The target, D,D-heptose 1,7-bisphosphate phosphatase from Actinomycetes: MDRSGLDWCLFLDRDGVINRRLPDDYVRRWEQFEFLPEATTALGVLTNWAPHTVIVTNQQGVGKGLMSRAALDDIHSRLVEEIQMAGGRIDQVLACVHLASDHCACRKPQAGLAVQWLAEHPSLAGEKSVMVGDTASDVRMARNLARVTGGCTAVLVGDAESDPPSDLRVGSLAELASLVAHEERGGR

The starting design, a 65-residue minibinder: RRIVKANYKEAKKLLKDGYRILFLFAFLGGKMYNYDLDDDSYDEISSIIDKFPSDETYFYVFIER

Predicted complex (target, then binder):
Amino acid sequence: MDRSGLDWCLFLDRDGVINRRLPDDYVRRWEQFEFLPEATTALGVLTNWAPHTVIVTNQQGVGKGLMSRAALDDIHSRLVEEIQMAGGRIDQVLACVHLASDHCACRKPQAGLAVQWLAEHPSLAGEKSVMVGDTASDVRMARNLARVTGGCTAVLVGDAESDPPSDLRVGSLAELASLVAHEERGGR
Amino acid sequence: RRIVKANYKEAKKLLKDGYRILFLFAFLGGKMYNYDLDDDSYDEISSIIDKFPSDETYFYVFIER
Repeated sequence: MDRSGLDWCLFLDRDGVINRRLPDDYVRRWEQFEFLPEATTALGVLTNWAPHTVIVTNQQGVGKGLMSRAALDDIHSRLVEEIQMAGGRIDQVLACVHLASDHCACRKPQAGLAVQWLAEHPSLAGEKSVMVGDTASDVRMARNLARVTGGCTAVLVGDAESDPPSDLRVGSLAELASLVAHEERGGR
Repeated sequence: RRIVKANYKEAKKLLKDGYRILFLFAFLGGKMYNYDLDDDSYDEISSIIDKFPSDETYFYVFIER
């Protein structure tokens, strides 16, 4: 897939893609945040490949009152700093903090956060977007975004079932990074 | 496809000018509302825009001409 010379965005889920999920809980403080193995190194490769890298995440813990917005912002500032120190880049972190019962279009599987980003960056080739997530909700978000933009590649990390299926499945961000590095060298 | 940021008046003008509006995202009070309008008539689209307070809402309008 040739995106060479185009301005486009890699959208990334946070939990289960960049950081380890907490069973039955939210990451509410930096001390609970744990990068998945090789995630920061992989982001170095991926953010060299993608001209824009944006995290899109559902963070209902804020809406439930389990953490403040300031606490969430602190987590995000620190994770961006760690990624940057490892040679990566995150252009922005976008979070839906509403309760699911609020039915806001920002909450995945709706694509509102990605739509807002693309609307504020109208020179981007929105149909070349990539969405990387670890759940069926992320794949459905990619399909919802594609209805608006005309395209979005859905990459599923891990073993979750999804309907519709993803366009690509990988075991980790490191595997995705390896695939894009090989494509640039040998698959051109 | 083209995305236009619009207030109420601008969104109505796009519709009046004959642009085919494919999607509309309305932003009001920190919440987003989305509408898939590909098959909707002029009157249906106009009615959706009119549901929002004209002085407090902005839109991203996705058009094709």

The site is built largely from target helices, where Gly112, Val115, Ala119 and Val148 form a nonpolar patch bordered by Gln116, Glu120 and Arg147. Beside it lies a stretch of the target that includes His98, Asp102 and Ala105. The binder covers the site with four strands. Every structure here is computed, and every change in binding is a prediction rather than a measurement. Each mutant is made from, and compared with, the working design, meaning the best design so far.

Binder Phe25, on strand 2, rests against target Val115 and Val148. What does p.Phe25Val do?

Result: The mutation is expected to reduce affinity, and Phe25 stays. The mutant cannot be placed on the target with confidence. Valine is nonpolar and suits a strand, but it is probably too short to fill the space the ring occupies.

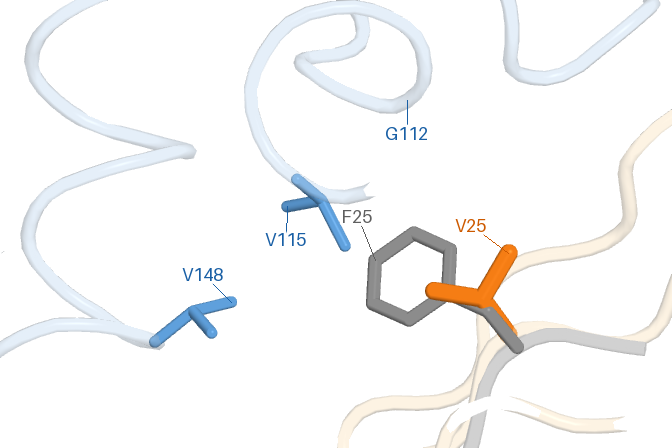
The p.Phe25Val mutation, with the old side chain in gray, the new one in orange, and target Gly112, Val115 and Val148 in blue. Throughout, dashed lines are the polar contacts of just the one model drawn; some don't hold up in repeat predictions, and the text doesn't count them.

Binder Met32, on strand 3, touches target Cys104, Ala105, Cys106, Gly112, Leu113 and Gln116, and its backbone hydrogen-bonds to that of Ala105. How does p.Met32Ala fare?

Result: This change is expected to reduce affinity, so methionine is retained. No reliable binding arrangement emerges. Alanine could still make the backbone bond, which suggests that the loss lies in the long side chain fitting between the target's loop and helix.

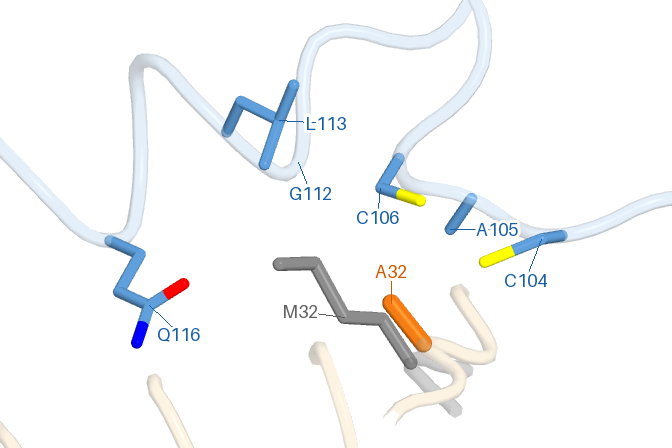
The p.Met32Ala mutation among target Cys104, Ala105, Cys106, Gly112, Leu113 and Gln116.

On strand 1, binder Ile3 lies against target Ala119. What follows from p.Ile3Trp?

Result: Tryptophan is expected to reduce affinity greatly and is not kept. The modelled complex is too uncertain to supply contacts, but the rigid double ring may be too large to fit against the target helix.

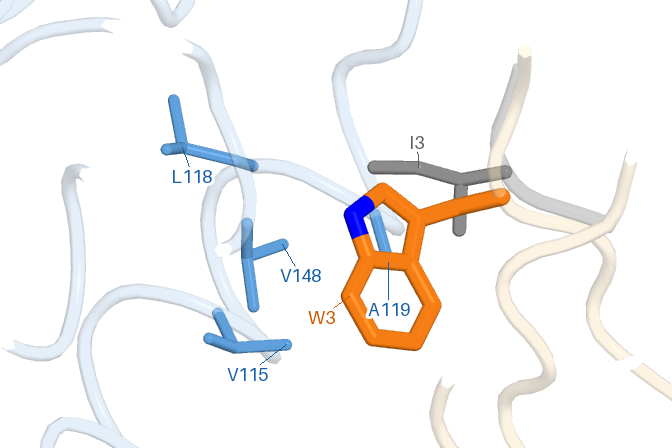
The p.Ile3Trp mutation beside target Val115, Leu118, Ala119 and Val148.

Arg1, at the binder's N terminus, hydrogen-bonds to the backbone of target Arg147 and Val148. What is the effect of p.Arg1Met?

Result: Predicted affinity is about the same, and Arg1 remains. Methionine trades the hydrogen bonds for packing against Val148. Elsewhere, binder Tyr58 gains a hydrogen bond to target Gln116, while binder Phe25 loses contact with Val148. The gains and losses plausibly cancel.

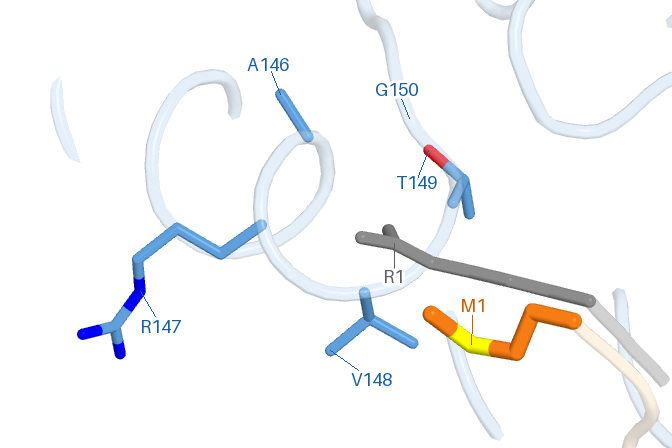
The p.Arg1Met mutation with target residues Ala146 through Gly150.

Binder Tyr33, on strand 3, only grazes target Ala105. How does p.Tyr33Phe compare?

Result: Affinity is expected to stay much as it is, and the working design is unchanged. Phenylalanine makes the same marginal contact, so the tyrosine hydroxyl probably adds little to the interface.

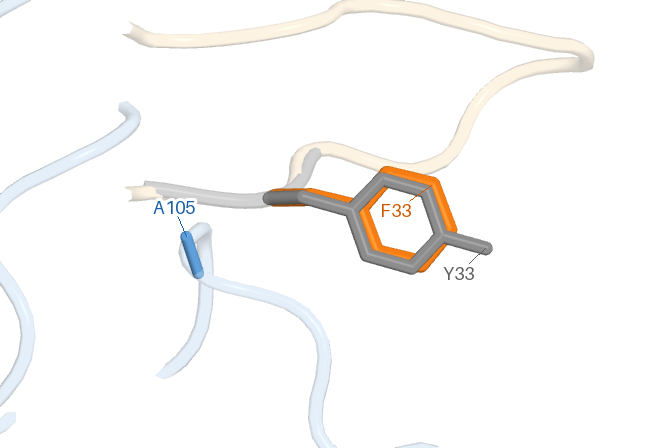
The p.Tyr33Phe mutation near target Ala105.

Binder Ile3 still sits against target Ala119. What happens with p.Ile3Leu?

Result: The mutant is predicted to bind about equally well, so isoleucine stays. Leucine reaches target Val115 and Leu118 as well as Ala119, although the wider contact brings no clear benefit. Unlike tryptophan, an aliphatic side chain of the original size seems to fit.

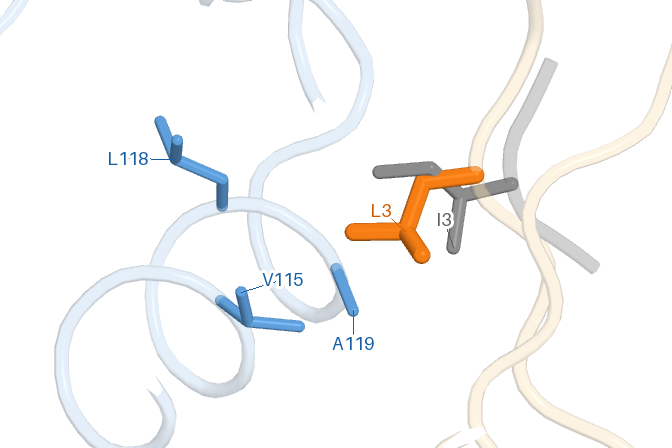
The p.Ile3Leu mutation beside target Val115, Leu118 and Ala119.

Binder Asn34, on strand 3, touches target Ala105 and hydrogen-bonds to target Gln110. What does p.Asn34Phe do?

Result: The mutation is expected to enhance affinity and enters the working design. Phenylalanine gives up both old contacts and settles against target Val148. Binder Arg1 now also packs against that valine, and binder Tyr58 hydrogen-bonds to target Gln116. Covering nonpolar surface may be worth more here than the asparagine's hydrogen bond, for which water competes.

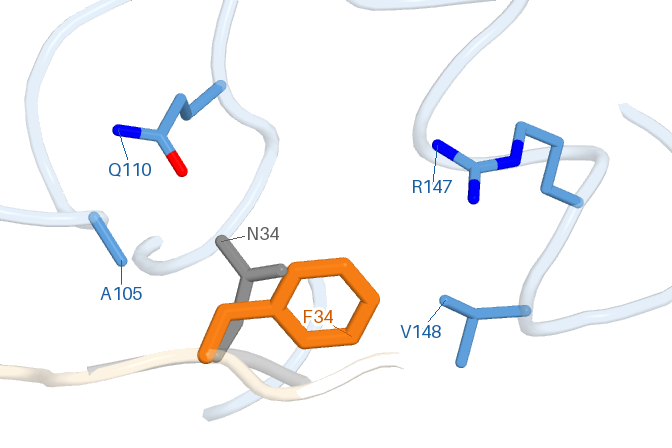
The p.Asn34Phe mutation with target Ala105, Gln110, Arg147 and Val148.

Binder Arg1 now leans on target Val148 while bonding to the backbone of Arg147 and Val148. How does p.Arg1Trp fare?

Result: It is expected to reduce affinity, and arginine is retained. Tryptophan preserves the packing and the hydrogen bond at Val148, but the bond to Arg147 disappears, as does that between binder Tyr58 and target Gln116. Since methionine is tolerated without the arginine's bonds, the bulky ring is a likelier cause than the missing bond to Arg147.

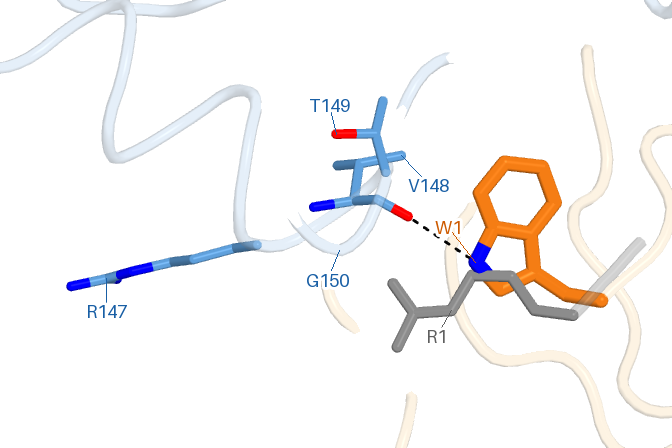
The p.Arg1Trp mutation beside target Arg147, Val148, Thr149 and Gly150.

On strand 2, binder Phe27 lies against target Gln116. What is the effect of p.Phe27Lys?

Result: Lysine is expected to enhance affinity greatly and is carried forward. It hydrogen-bonds to Gln116, whose polar amide probably suits an amine better than a phenyl ring.

The surrounding contacts shift too. Binder Ile3 reaches target Leu118, binder Phe25 reaches target Ala105, and binder Lys31 bonds to the backbone of target Asp102. Meanwhile binder Met32 leaves target Leu113, and binder Tyr58 and Tyr60 lose their respective hydrogen bonds to target Gln116 and Glu120. Some of the benefit may therefore come from the whole sheet settling differently.

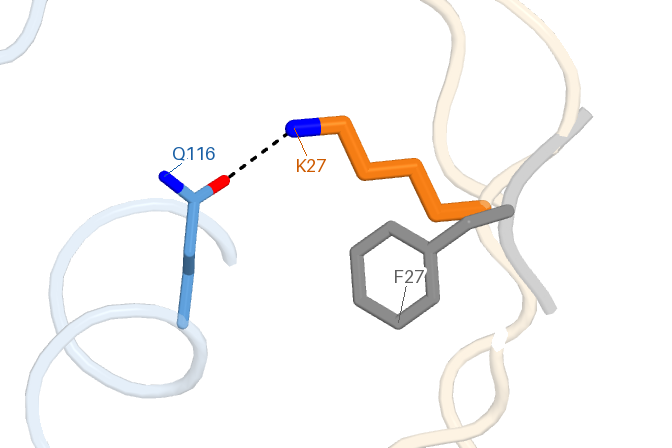
The p.Phe27Lys mutation next to target Gln116.

Binder Phe62, on strand 4, contacts target Val115 and Val148. What follows from p.Phe62Ala?

Result: This change is expected to enhance affinity, and the mutant becomes the working design. Alanine hardly reaches Val148, but binder Ile3 gains target Val148 and Thr149, and binder Lys5 gains target Ala119. Binder Phe34 loses its contact with Val148, and binder Tyr60 its contact with Val115. Removing the ring may let strand 1 lie closer to the target, a reminder that a residue can make contacts while obstructing better ones.

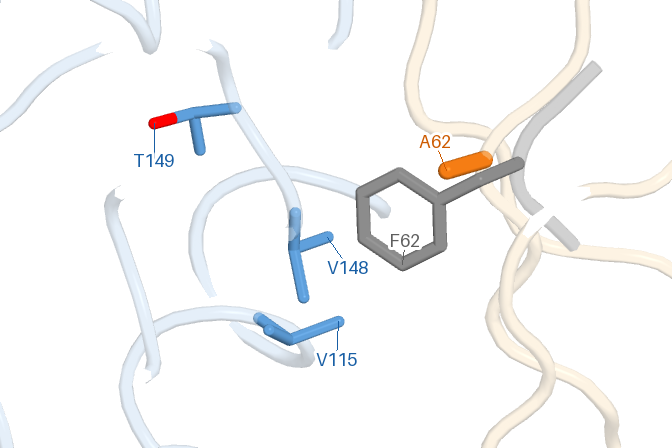
The p.Phe62Ala mutation with target Val115, Val148 and Thr149.

Binder Tyr33 still makes only glancing contact with target Ala105. What does p.Tyr33Trp do?

Result: Expected affinity is essentially unchanged, so tyrosine stays. The larger ring also just brushes Ala105. With phenylalanine and tryptophan both neutral, this side chain probably points away from the main interface.

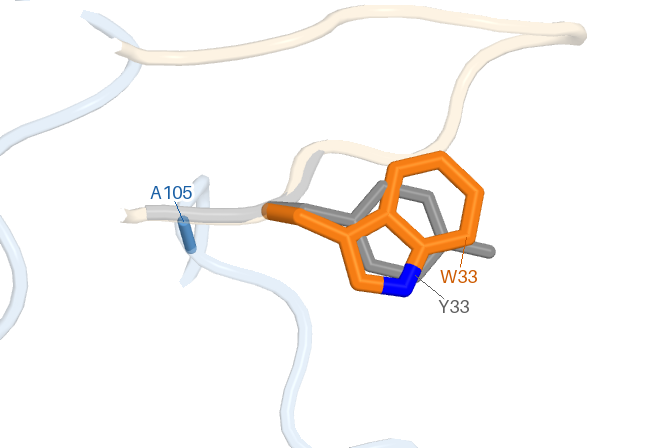
The p.Tyr33Trp mutation near target Ala105.

Binder Asp36, on strand 3, forms a salt bridge with target Arg147. How does p.Asp36Ile compare?

Result: The mutation is expected to reduce affinity sharply and is set aside. Isoleucine scarcely meets Arg147, and binder Ile3 loses contact with target Thr149. The likely cost is the charge pair, since a hydrocarbon side chain can neither balance the arginine's charge nor accept its hydrogen bonds.

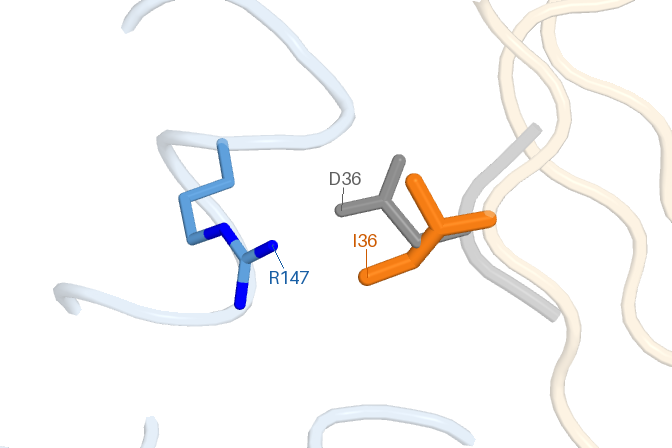
The p.Asp36Ile mutation next to target Arg147.

On strand 2, binder Phe23 rests against target Arg147 and Val148. What happens with p.Phe23His?

Result: Histidine is expected to reduce affinity by a wide margin, and Phe23 remains. The mutant has no dependable modelled position on the target. Its smaller, more polar ring is presumably a poor partner for the valine and the nonpolar part of the arginine.

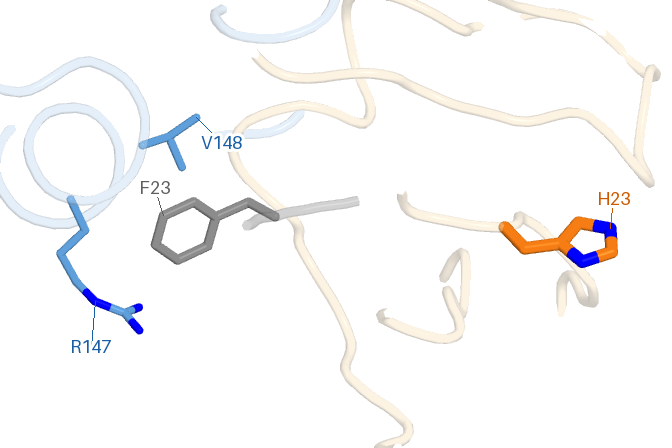
The p.Phe23His mutant laid onto the working design's pose, with target Arg147 and Val148.

Binder Lys5, on strand 1, packs against target Ala119, shares a backbone-to-backbone hydrogen bond with it, and forms a salt bridge with target Glu120. What is the effect of p.Lys5Glu?

Result: Reversing the charge is expected to reduce affinity, so lysine is kept. The old contacts are gone, and the new carboxylate sits close to that of Glu120. Repulsion in place of attraction is the probable explanation.

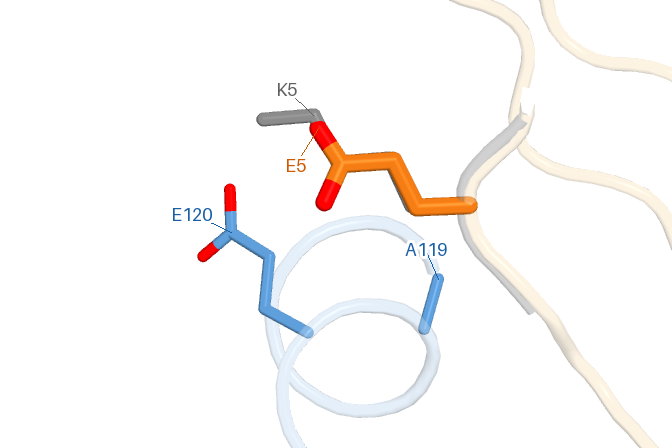
The p.Lys5Glu mutation beside target Ala119 and Glu120.

In the working design, binder Arg1 hydrogen-bonds to the backbone of target Arg147 and Val148. How does p.Arg1Phe fare?

Result: It is expected to reduce affinity greatly, and Arg1 stays. Phenylalanine lies against Val148 without those bonds. Binder Ile3 gains target Val115 but loses Thr149, and binder Phe25 loses Val148. Taken with tryptophan and methionine, this suggests that a rigid ring fits poorly where a flexible chain is accepted, although each of these mutations is made in a different working design.

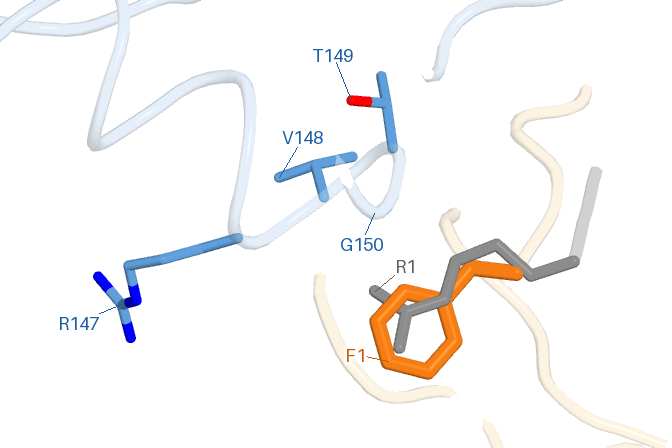
The p.Arg1Phe mutation with target Arg147, Val148, Thr149 and Gly150.

Binder Ile3 now touches target Leu118, Ala119, Val148 and Thr149. What follows from p.Ile3Lys?

Result: The change is expected to reduce affinity severely and is not adopted. No trustworthy arrangement of the complex is found. Lysine would probably bury a charge in a mostly nonpolar pocket, with nothing to repay the cost of shedding its water.

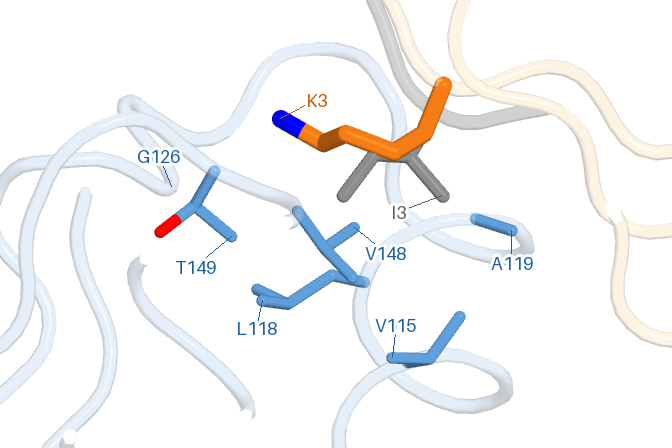
The p.Ile3Lys mutation among target Val115, Leu118, Ala119, Gly126, Val148 and Thr149.

Binder Asp38 lies in a loop and has no consistent contact with the target. What does p.Asp38Thr do?

Result: Threonine is expected to enhance affinity and joins the working design. It has no consistent target contact either, so the contacts do not explain the gain. An effect on loop shape or overall charge is possible.

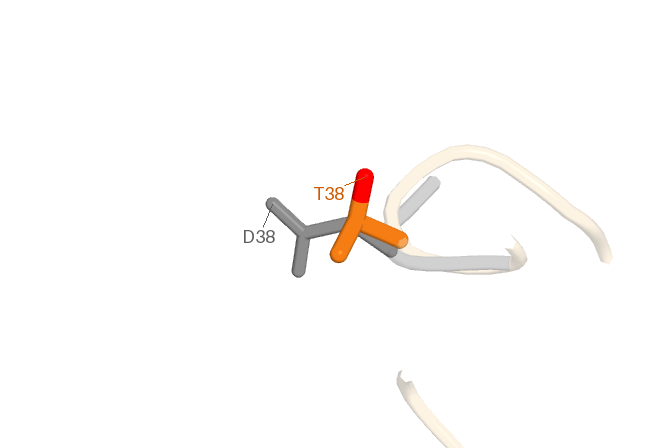
The p.Asp38Thr mutation, with no target residue close enough to be drawn.

The best design overall is p.Phe27Lys + p.Asn34Phe + p.Asp38Thr + p.Phe62Ala. Together these mutations are expected to enhance affinity greatly over the start, and the interface is predicted with confidence.

Its sequence: RRIVKANYKEAKKLLKDGYRILFLFAKLGGKMYFYDLTDDSYDEISSIIDKFPSDETYFYVAIER

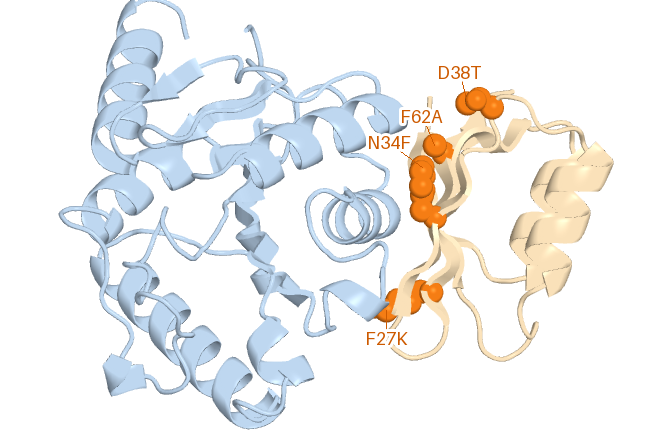
The whole final complex, with the target in pale blue, the binder in pale orange, and side chains that differ from the start as orange spheres.

The predictions favor a binder that covers the target's nonpolar patch with side chains of well-matched size. Binder position 3 calls for a medium aliphatic residue such as isoleucine, with leucine comparable in the starting design. Phenylalanines at 23 and 25 cover target Val148 and its neighbors, and methionine at 32 spans target Ala105, Gly112 and Gln116 while bonding to the backbone of Ala105. A small residue is preferred at binder position 62, apparently to make room. Phenylalanine at 34 and threonine at 38 are favored when introduced, though neither holds a steady target contact in the final complex.

Around that core, the predictions favor complementary polar partners: binder Lys27 for target Gln116, binder Lys5 for target Glu120, and binder Asp36 for target Arg147. Binder position 1 suits a flexible chain such as arginine, while position 33 accepts any of the aromatic residues tried. The changes to avoid in the binder are an aromatic ring at 1, a bulky ring or a charge at 3, an acid at 5, a more polar ring at 23, shorter side chains at 25 or 32, and a nonpolar replacement for the acid at 36.